# Nanobody variants against 6-carboxy-5,6,7,8-tetrahydropterin synthase

The target was bacterial 6-carboxy-5,6,7,8-tetrahydropterin synthase.

Target sequence: MFKITVQKNFSASHIIRGYPGECGRLHGHNWKVKVVVKTEKLDRYGMAIDFKEISEILNDIIEKVDHYHLNDIPPFDKEQPTAENIAKFFYDEVKQRLSGREGVEIDFVEIWETEKYSAIYQEL

Starting nanobody sequence: EVQLVESGGGLVQPGRSLTLSCAASGFTISNFAAGWYRQAPGKQRELVAAIVDRHTSYADSVKGRFTISRDNAKNSIYLQMNSLRPEDTALYYCAADGFSTGEEYWGQGTQVTVSS

Predicted starting complex, target first:
Amino acid sequence: MFKITVQKNFSASHIIRGYPGECGRLHGHNWKVKVVVKTEKLDRYGMAIDFKEISEILNDIIEKVDHYHLNDIPPFDKEQPTAENIAKFFYDEVKQRLSGREGVEIDFVEIWETEKYSAIYQEL
Amino acid sequence: EVQLVESGGGLVQPGRSLTLSCAASGFTISNFAAGWYRQAPGKQRELVAAIVDRHTSYADSVKGRFTISRDNAKNSIYLQMNSLRPEDTALYYCAADGFSTGEEYWGQGTQVTVSS
């Protein structure tokens, strides 16, 4: 089993709707997203998957949210834009883009809201 | 040294327009998530409009009537309020939130009263 890790940052604001504390106000964060992909096989060059390919997938997803107010971006127009739900968003988006790849699948996504706090989404 | 100063509030008739201004000093507002809040008496403060980089966001109650904008040369944001209604009567605040530091700055507010 081989695992490939890609990390990137994006900047976005969010509000947790109806929350009585600070999270109920507009806050911007420099989010970190970590994507881990797994495979059982290497290609003839000894590579699990081209790093550039995963990086481009992640960049495409980031363009949807970078420098936006997350509450305007589906599904966050209906769901709370928590670190947990953001992790699931990235997971689902990467999984969809890898669906045509044989032997390569997403393992998990980790979202850091601050340097101290992260959430992981994973499916079994 | 850090300030947000709102101006342009006042008494206006229903259906009229008003432009609010917010001048930032001591920091560069375009590097922040910035916006306008309002608070009517006895109500919670609510976000009315936000600008993050060049992307704008609006509360449902003001979409199509209010427009937020930013002038980087003047280090200022604006709220153009058209088709004003009595329920828009509130104290309007300018605010800015830093992305990486937790910095949050607020103005003192400017009153908007919509009444015949």
């Amino acid at each position: 089993m081989f695992k490939i890790t890609v990390q990137k940052n994006f900047s976005a604001s969010h509000i947790i709707r109806g929350y009585p504390g600070e999270c109920g106000r507009l806050h911007g964060h420099n989010w970190k997203v970590k994507v881990v992909v797994k495979t059982e096989k290497l290609d003839r060059y000894g590579m699990a998957i081209d790093f550039k390919e995963i990086s481009e997938i992640l960049n495409d997803i980031i363009e949807k949210v970078d420098h936006y107010h997350l509450n305007d971006i589906p599904p966050f127009d209906k769901e709370q834009p928590t670190a947990e739900n953001i992790a699931k968003f990235f997971y689902d988006e990467v999984k969809q883009r890898l669906s045509g790849r044989e032997g390569v699948e997403i393992d998990f996504v980790e979202i850091w809201e601050t340097e101290k706090y992260s959430a992981i989404y994973q499916e079994l | 040294e850090v300030q947000l100063v709102e101006s342009g509030g006042g008494l206006v008739q229903p259906g009229r327009s008003l432009t609010l201004s917010c001048a930032a000093s001591g920091f560069t507002i375009s590097n922040f998530a910035a916006g306008w809040y309002r608070q009517a008496p006895g109500k919670q403060r609510e976000l009315v409009a936000a600008i993050v980089d060049r992307h704008t966001s609006y509360a449902d109650s003001v979409k199509g009537r209010f427009t937020i904008s930013r002038d980087n040369a003047k280090n200022s944001i604006y709220l153009q309020m058209n088709s004003l209604r009595p329920e828009d009567t509130a104290l309007y605040y300018c605010a800015a939130d830093g992305f990486s530091t937790g910095e949050e700055y607020w103005g003192q507010g400017t009153q908007v009263t919509v009444s015949s």

All structures and binding effects described here were computed, and none was measured.

## A33M

For the A33M variant, binding was expected to be weaker than that of the starting design, which remained the running best. In the binder's CDR1, A33 had only grazed target S13 and L26. With methionine there, the complex could not be modelled reliably, so a lack of room for the longer side chain is only a possible explanation.

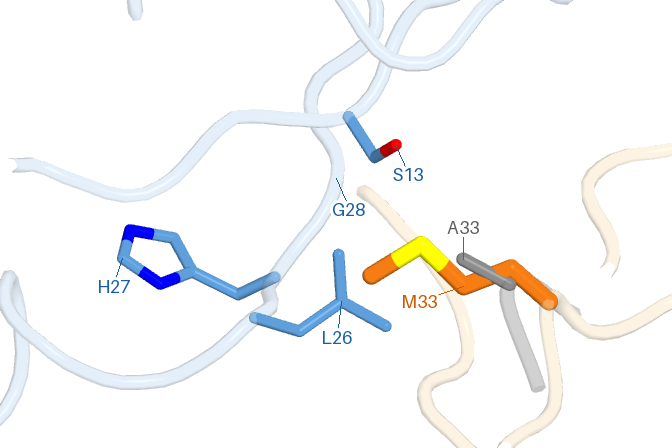
A33M beside target S13, L26, H27 and G28, with the old side chain in gray, the new one in orange and target residues in blue. These views use one predicted model apiece and draw its polar contacts as dashes; the text counts only contacts that most of the models share.

## S100D

Against the target, the S100D variant was predicted to perform better than the running best, and it was carried forward. Serine at this CDR3 position had made only marginal contact with target N30. Aspartate lay against target H29 and hydrogen-bonded to it and to the backbone of N30, while its own backbone paired with that of target G28. The carboxylate probably reached hydrogen-bond donors that the shorter serine could not.

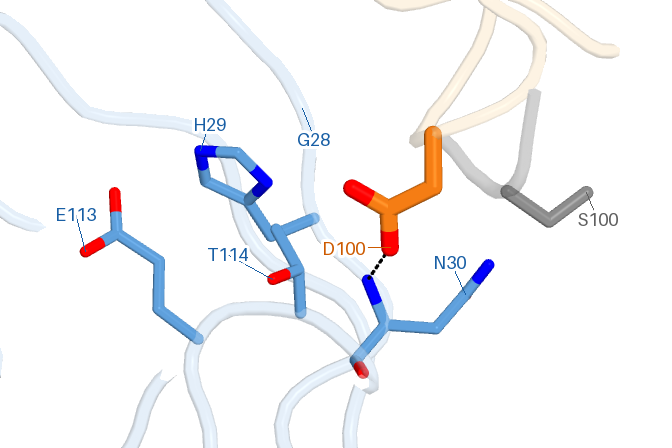
S100D with target G28, H29, N30, E113 and T114.

## G35L, S57N and E104N

Together, G35L, S57N and E104N in the binder greatly weakened predicted binding and were dropped. Beforehand, G35 had sat just within reach of target L26, S57 had touched target H69 and hydrogen-bonded to D72, and E104 had formed a salt bridge with target R25. The variant gave no dependable binding geometry. Crowding near L26 or disruption of the polar contacts could have contributed, but the effects could not be separated.

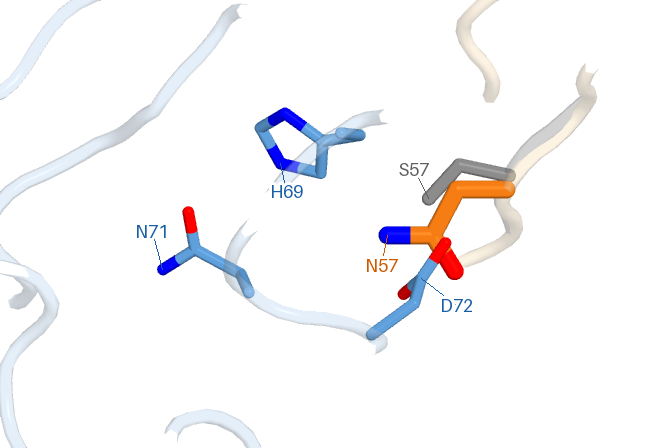
S57N with target H69, N71 and D72, shown with the variant laid onto the earlier design's pose.

## V52T

The prediction for V52T was reduced binding, so valine stayed. In CDR2, V52 had rested against target H67 and Y68, whereas threonine hydrogen-bonded to the H67 backbone. Nearby, binder R54 gained a salt bridge with target E63, along with contact and a backbone hydrogen bond to H67. Binder H55, however, lost its hydrogen bonds to target Y68 and the H67 backbone. The new polar contacts apparently did not repay what was lost.

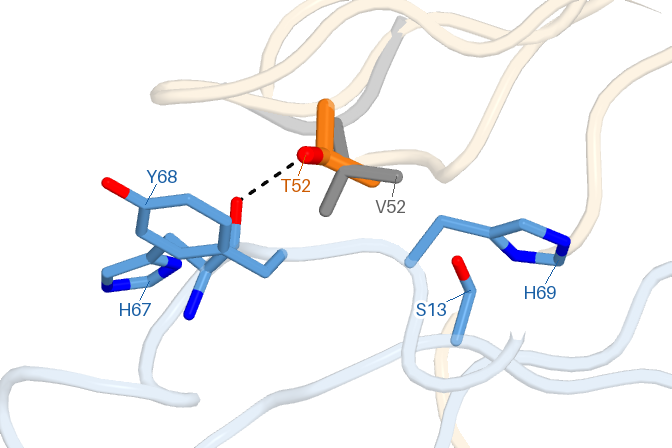
V52T among target S13, H67, Y68 and H69.

## V52N

The V52N variant was expected to bind more weakly than the running best and was set aside. Asparagine exchanged valine's contacts with target H67 and Y68 for a hydrogen bond to the Y68 backbone, and binder H55 lost the same hydrogen bonds as with threonine. Both results suggested that nonpolar contact at position 52 was worth more than a hydrogen bond.

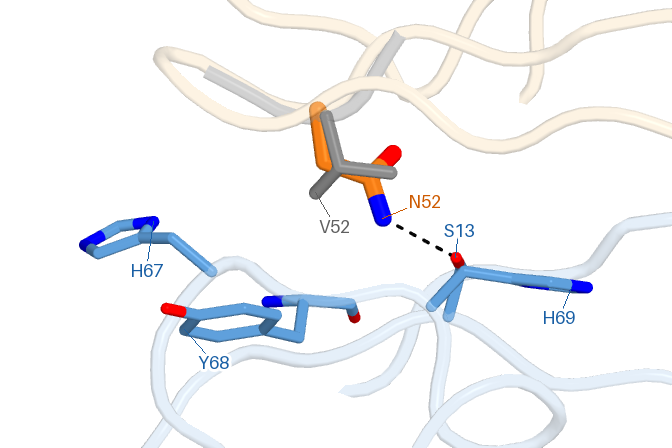
V52N beside target S13, H67, Y68 and H69.

## D53I, D97G and F99Y

The variant combining D53I, D97G and F99Y outperformed the running best in the predictions and took its place. In CDR2, I53 leaned on target H67 as aspartate had. In CDR3, D97 had contacted target H27 and hydrogen-bonded to the G28 backbone, while glycine only skimmed L26 and H27. Y99 kept phenylalanine's contacts with target S11, A12, G28 and H29, but lost a hydrogen bond from its backbone to N30.

Elsewhere, binder V52 gained contacts with target S13 and H69, and binder R54 gained a hydrogen bond to H67. Removing the aspartates may have lowered the cost of burying charge or let the loops settle closer, although this variant alone could not assign credit.

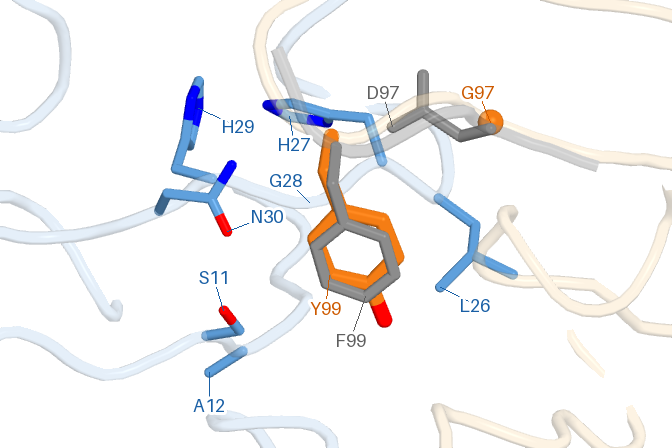
F99Y and D97G with target S11, A12, L26, H27, G28, H29 and N30.

## V52N, Y99N and D100E

Introducing V52N, Y99N and D100E into the binder sharply weakened computed binding, and none was kept. In the running best, V52 had touched target S13, Y68 and H69, Y99 had covered target S11, A12, G28 and H29, and D100 had hydrogen-bonded to target G28, H29 and N30. The variant could not be placed on the target with confidence. V52N had already been unfavorable alone, while the costs of removing the ring and lengthening the acidic side chain remained unresolved.

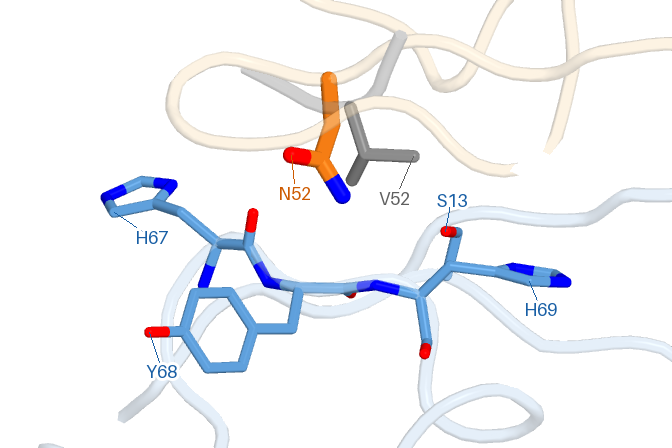
V52N with target S13, H67, Y68 and H69.

## H55R

For H55R, the prediction was a drop in binding, and histidine was retained. This CDR2 residue had lain against target H67 and Y68, hydrogen-bonding to Y68 and to the H67 backbone. Arginine preserved both kinds of interaction with Y68 but neither with H67. A compact ring may fit across these neighbors better than a long, flexible side chain.

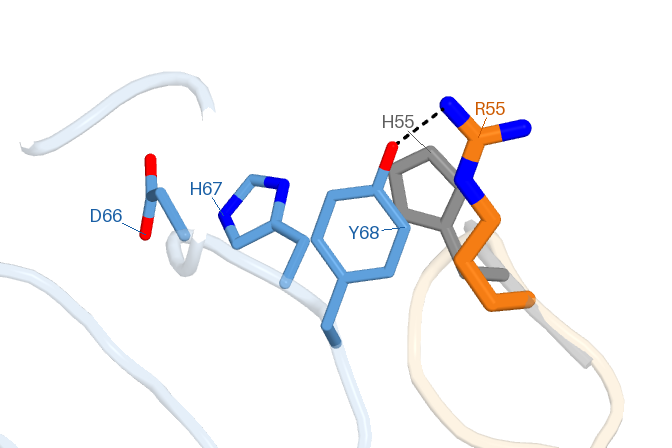
H55R near target D66, H67 and Y68.

## E104S

Expected binding for the E104S variant was about level with that of the running best, which stayed unchanged. Glutamate in CDR3 had lain alongside target R25 and formed a salt bridge with it. Serine made a hydrogen bond to R25 instead, and binder Y99 lost contact with target A12. The salt bridge therefore seemed dispensable, at least when another polar contact replaced it.

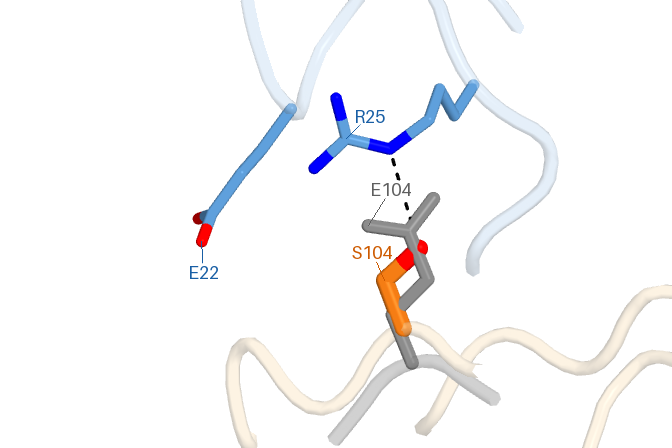
E104S with target E22 and R25.

## Y99F

Against the target, the Y99F variant was predicted to do better than the running best, and it was adopted. Phenylalanine covered the same target residues, S11, A12, G28 and H29, and binder framework residue L47 gained contact with target L26. The ring appeared to be sufficient without the hydroxyl. Because this substitution reversed F99Y, it also pointed to D53I, D97G or both as the source of the earlier combined gain.

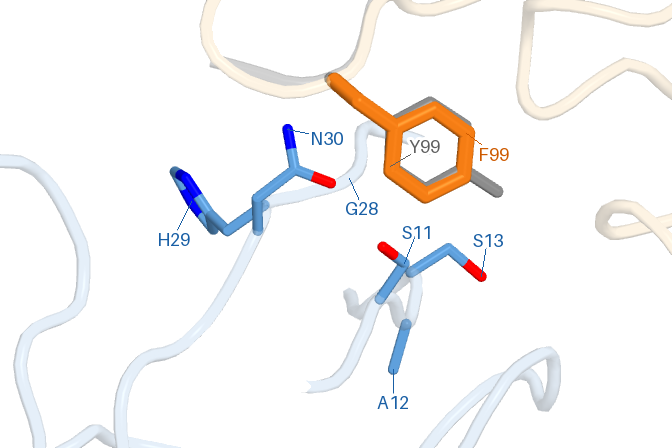
Y99F with target S11, A12, S13, G28, H29 and N30.

## V52I

V52I in the binder weakened modelled binding and was not kept. Valine had contacted target S13, H67, Y68 and H69, and isoleucine retained all but H67. Both side chains are nonpolar and beta-branched, so the result suggested a site with little room for even one more carbon.

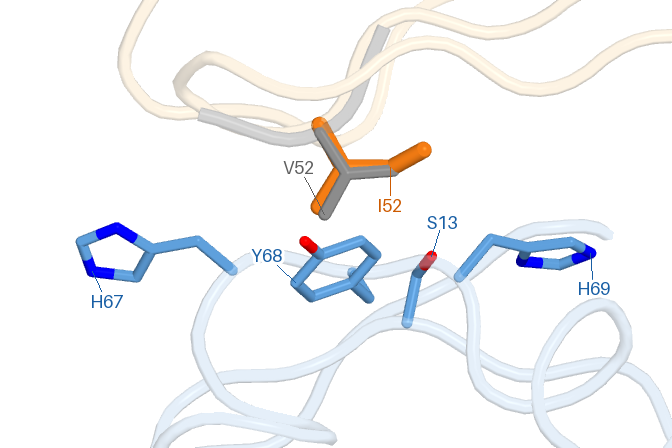
V52I among target S13, H67, Y68 and H69.

## V52L

The prediction for V52L was a large loss of binding, and valine again stayed. Leucine touched only target S13, giving up H67, Y68 and H69, while binder R54 lost its hydrogen bond to H67. Leucine is the same size as isoleucine but branches farther from the backbone, a shape that may have pushed CDR2 away from this target loop.

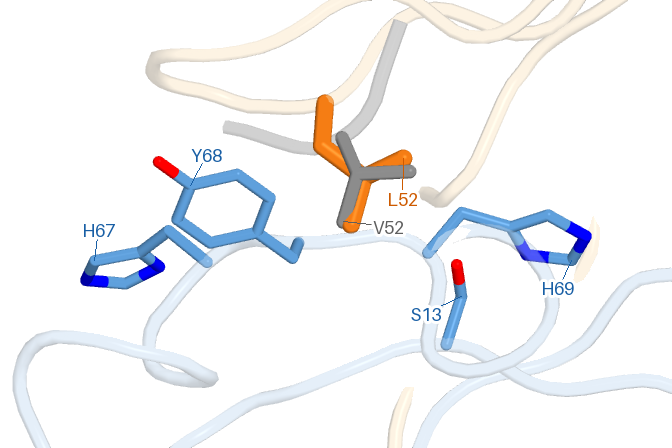
V52L beside target S13, H67, Y68 and H69.

## G97V

For the G97V variant, binding was expected to be far weaker than the running best's, so glycine was retained. Valine made fuller contact with target L26 and H27, which glycine had hardly reached. However, binder A33 and A50 both lost contact with L26, and binder G98 lost its backbone hydrogen bond to target G28. The added bulk probably acted as a wedge, gaining local contact at the expense of the surrounding interface.

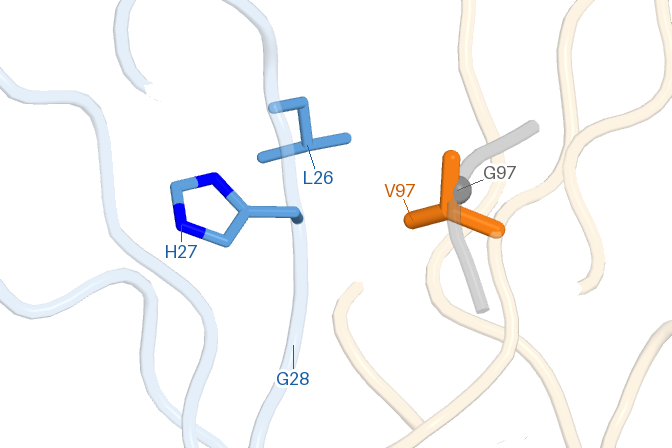
G97V with target L26, H27 and G28.

## H55W

The H55W variant performed far worse than the running best in the predictions and was discarded. Histidine had rested on target H67 and Y68, whereas tryptophan lay on Y68 and H69 and hydrogen-bonded to D72. Binder W106 gained contact with target R25, but binder Y37 and L47 no longer pressed against target L26, and binder V52 lost H67. Changes this widespread suggested that the larger ring shifted how the whole nanobody sat.

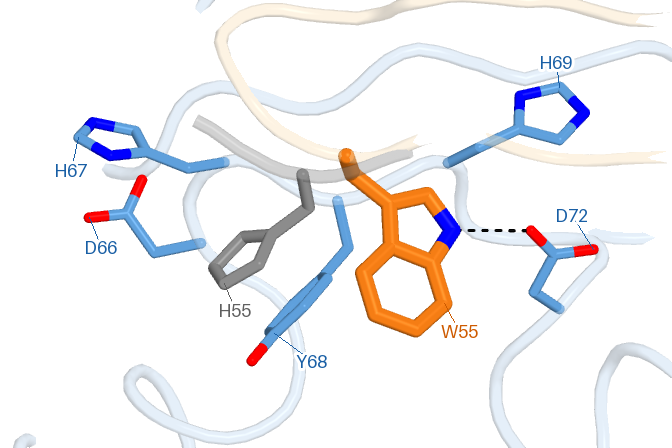
H55W with target D66, H67, Y68, H69 and D72.

## G98V

G98V in the binder greatly weakened predicted binding and was not carried forward. Glycine's backbone had hydrogen-bonded to that of target G28. Valine only brushed G28, and neighboring binder F99 lost contact with target A12. Close backbone pairing here probably depended on glycine's small size or its wider range of backbone angles.

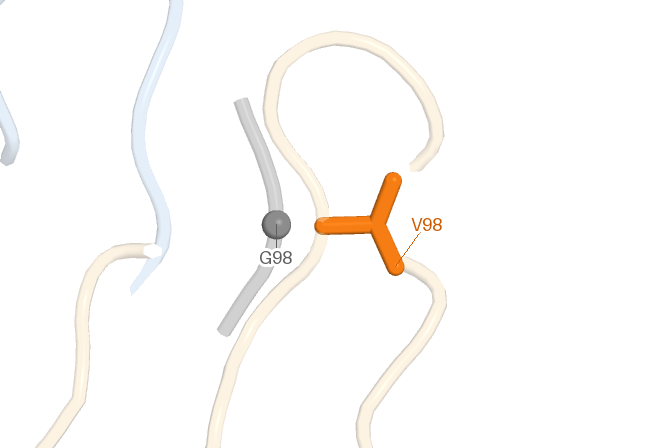
G98V in the binder, with no target residue close enough to be drawn.

## H55F, G98E and D100N

For H55F, G98E and D100N together, the prediction was much reduced binding, and the running best stood. H55 had contacted target H67 and Y68, the backbones of G98 and D100 had paired with target G28, and D100 had also hydrogen-bonded to target H29 and N30. No trustworthy arrangement emerged for the variant. Replacing G98 was a plausible cause given G98V, but none of these substitutions was tested alone.

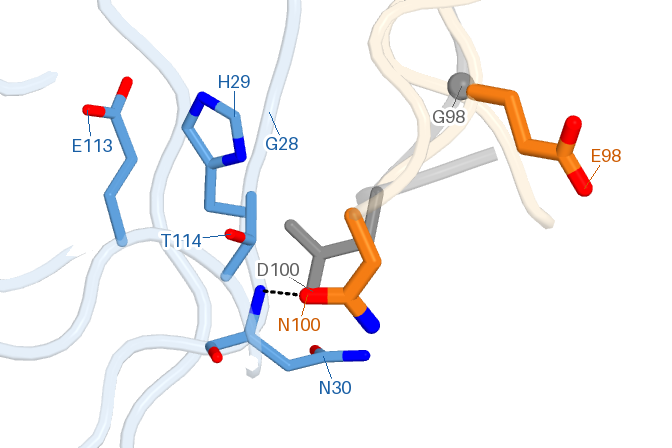
D100N and G98E with target G28, H29, N30, E113 and T114.

## The final design and what the target favors

The best design overall was the Y99F variant, which differed from the start by D53I, D97G and S100D. It was predicted to bind far better than the starting nanobody, and its interface was modelled with confidence.

Final sequence: EVQLVESGGGLVQPGRSLTLSCAASGFTISNFAAGWYRQAPGKQRELVAAIVIRHTSYADSVKGRFTISRDNAKNSIYLQMNSLRPEDTALYYCAAGGFDTGEEYWGQGTQVTVSS

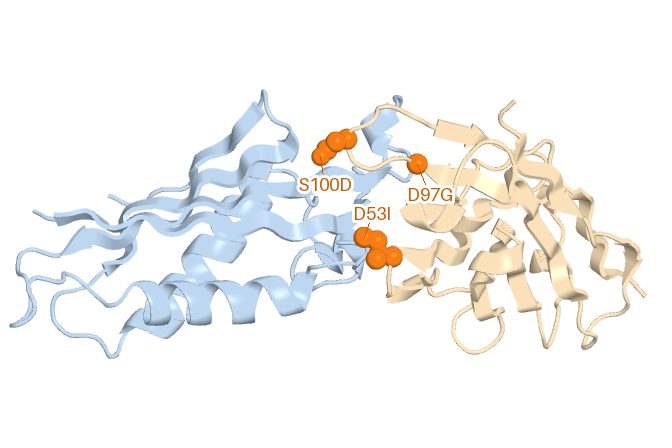
The whole final complex, with the target in pale blue, the binder in pale orange and the side chains that differ from the start as orange spheres.

The predictions favored a CDR3 that lay close along the target's G28–N30 strand. That meant glycine at binder positions 97 and 98, phenylalanine in preference to tyrosine at 99, and aspartate at 100 to hydrogen-bond with target H29 and N30. Position 104 was more tolerant, with either glutamate or serine engaging target R25.

In CDR2, they favored a small, nonpolar valine at 52 against target S13 and the H67–H69 loop, and histidine over arginine or tryptophan at 55. Isoleucine at 53 was supported only in combination with glycine at 97. Binder R54 and S57 added hydrogen bonds to target H67 and D72, respectively, while binder A33, Y37, L47 and A50 surrounded target L26.

The predictions argued against polar or larger residues at binder position 52 and against added bulk at 33, 55, 97 and 98. A new local contact was generally a poor trade when it came with losses around target L26, G28 or H67.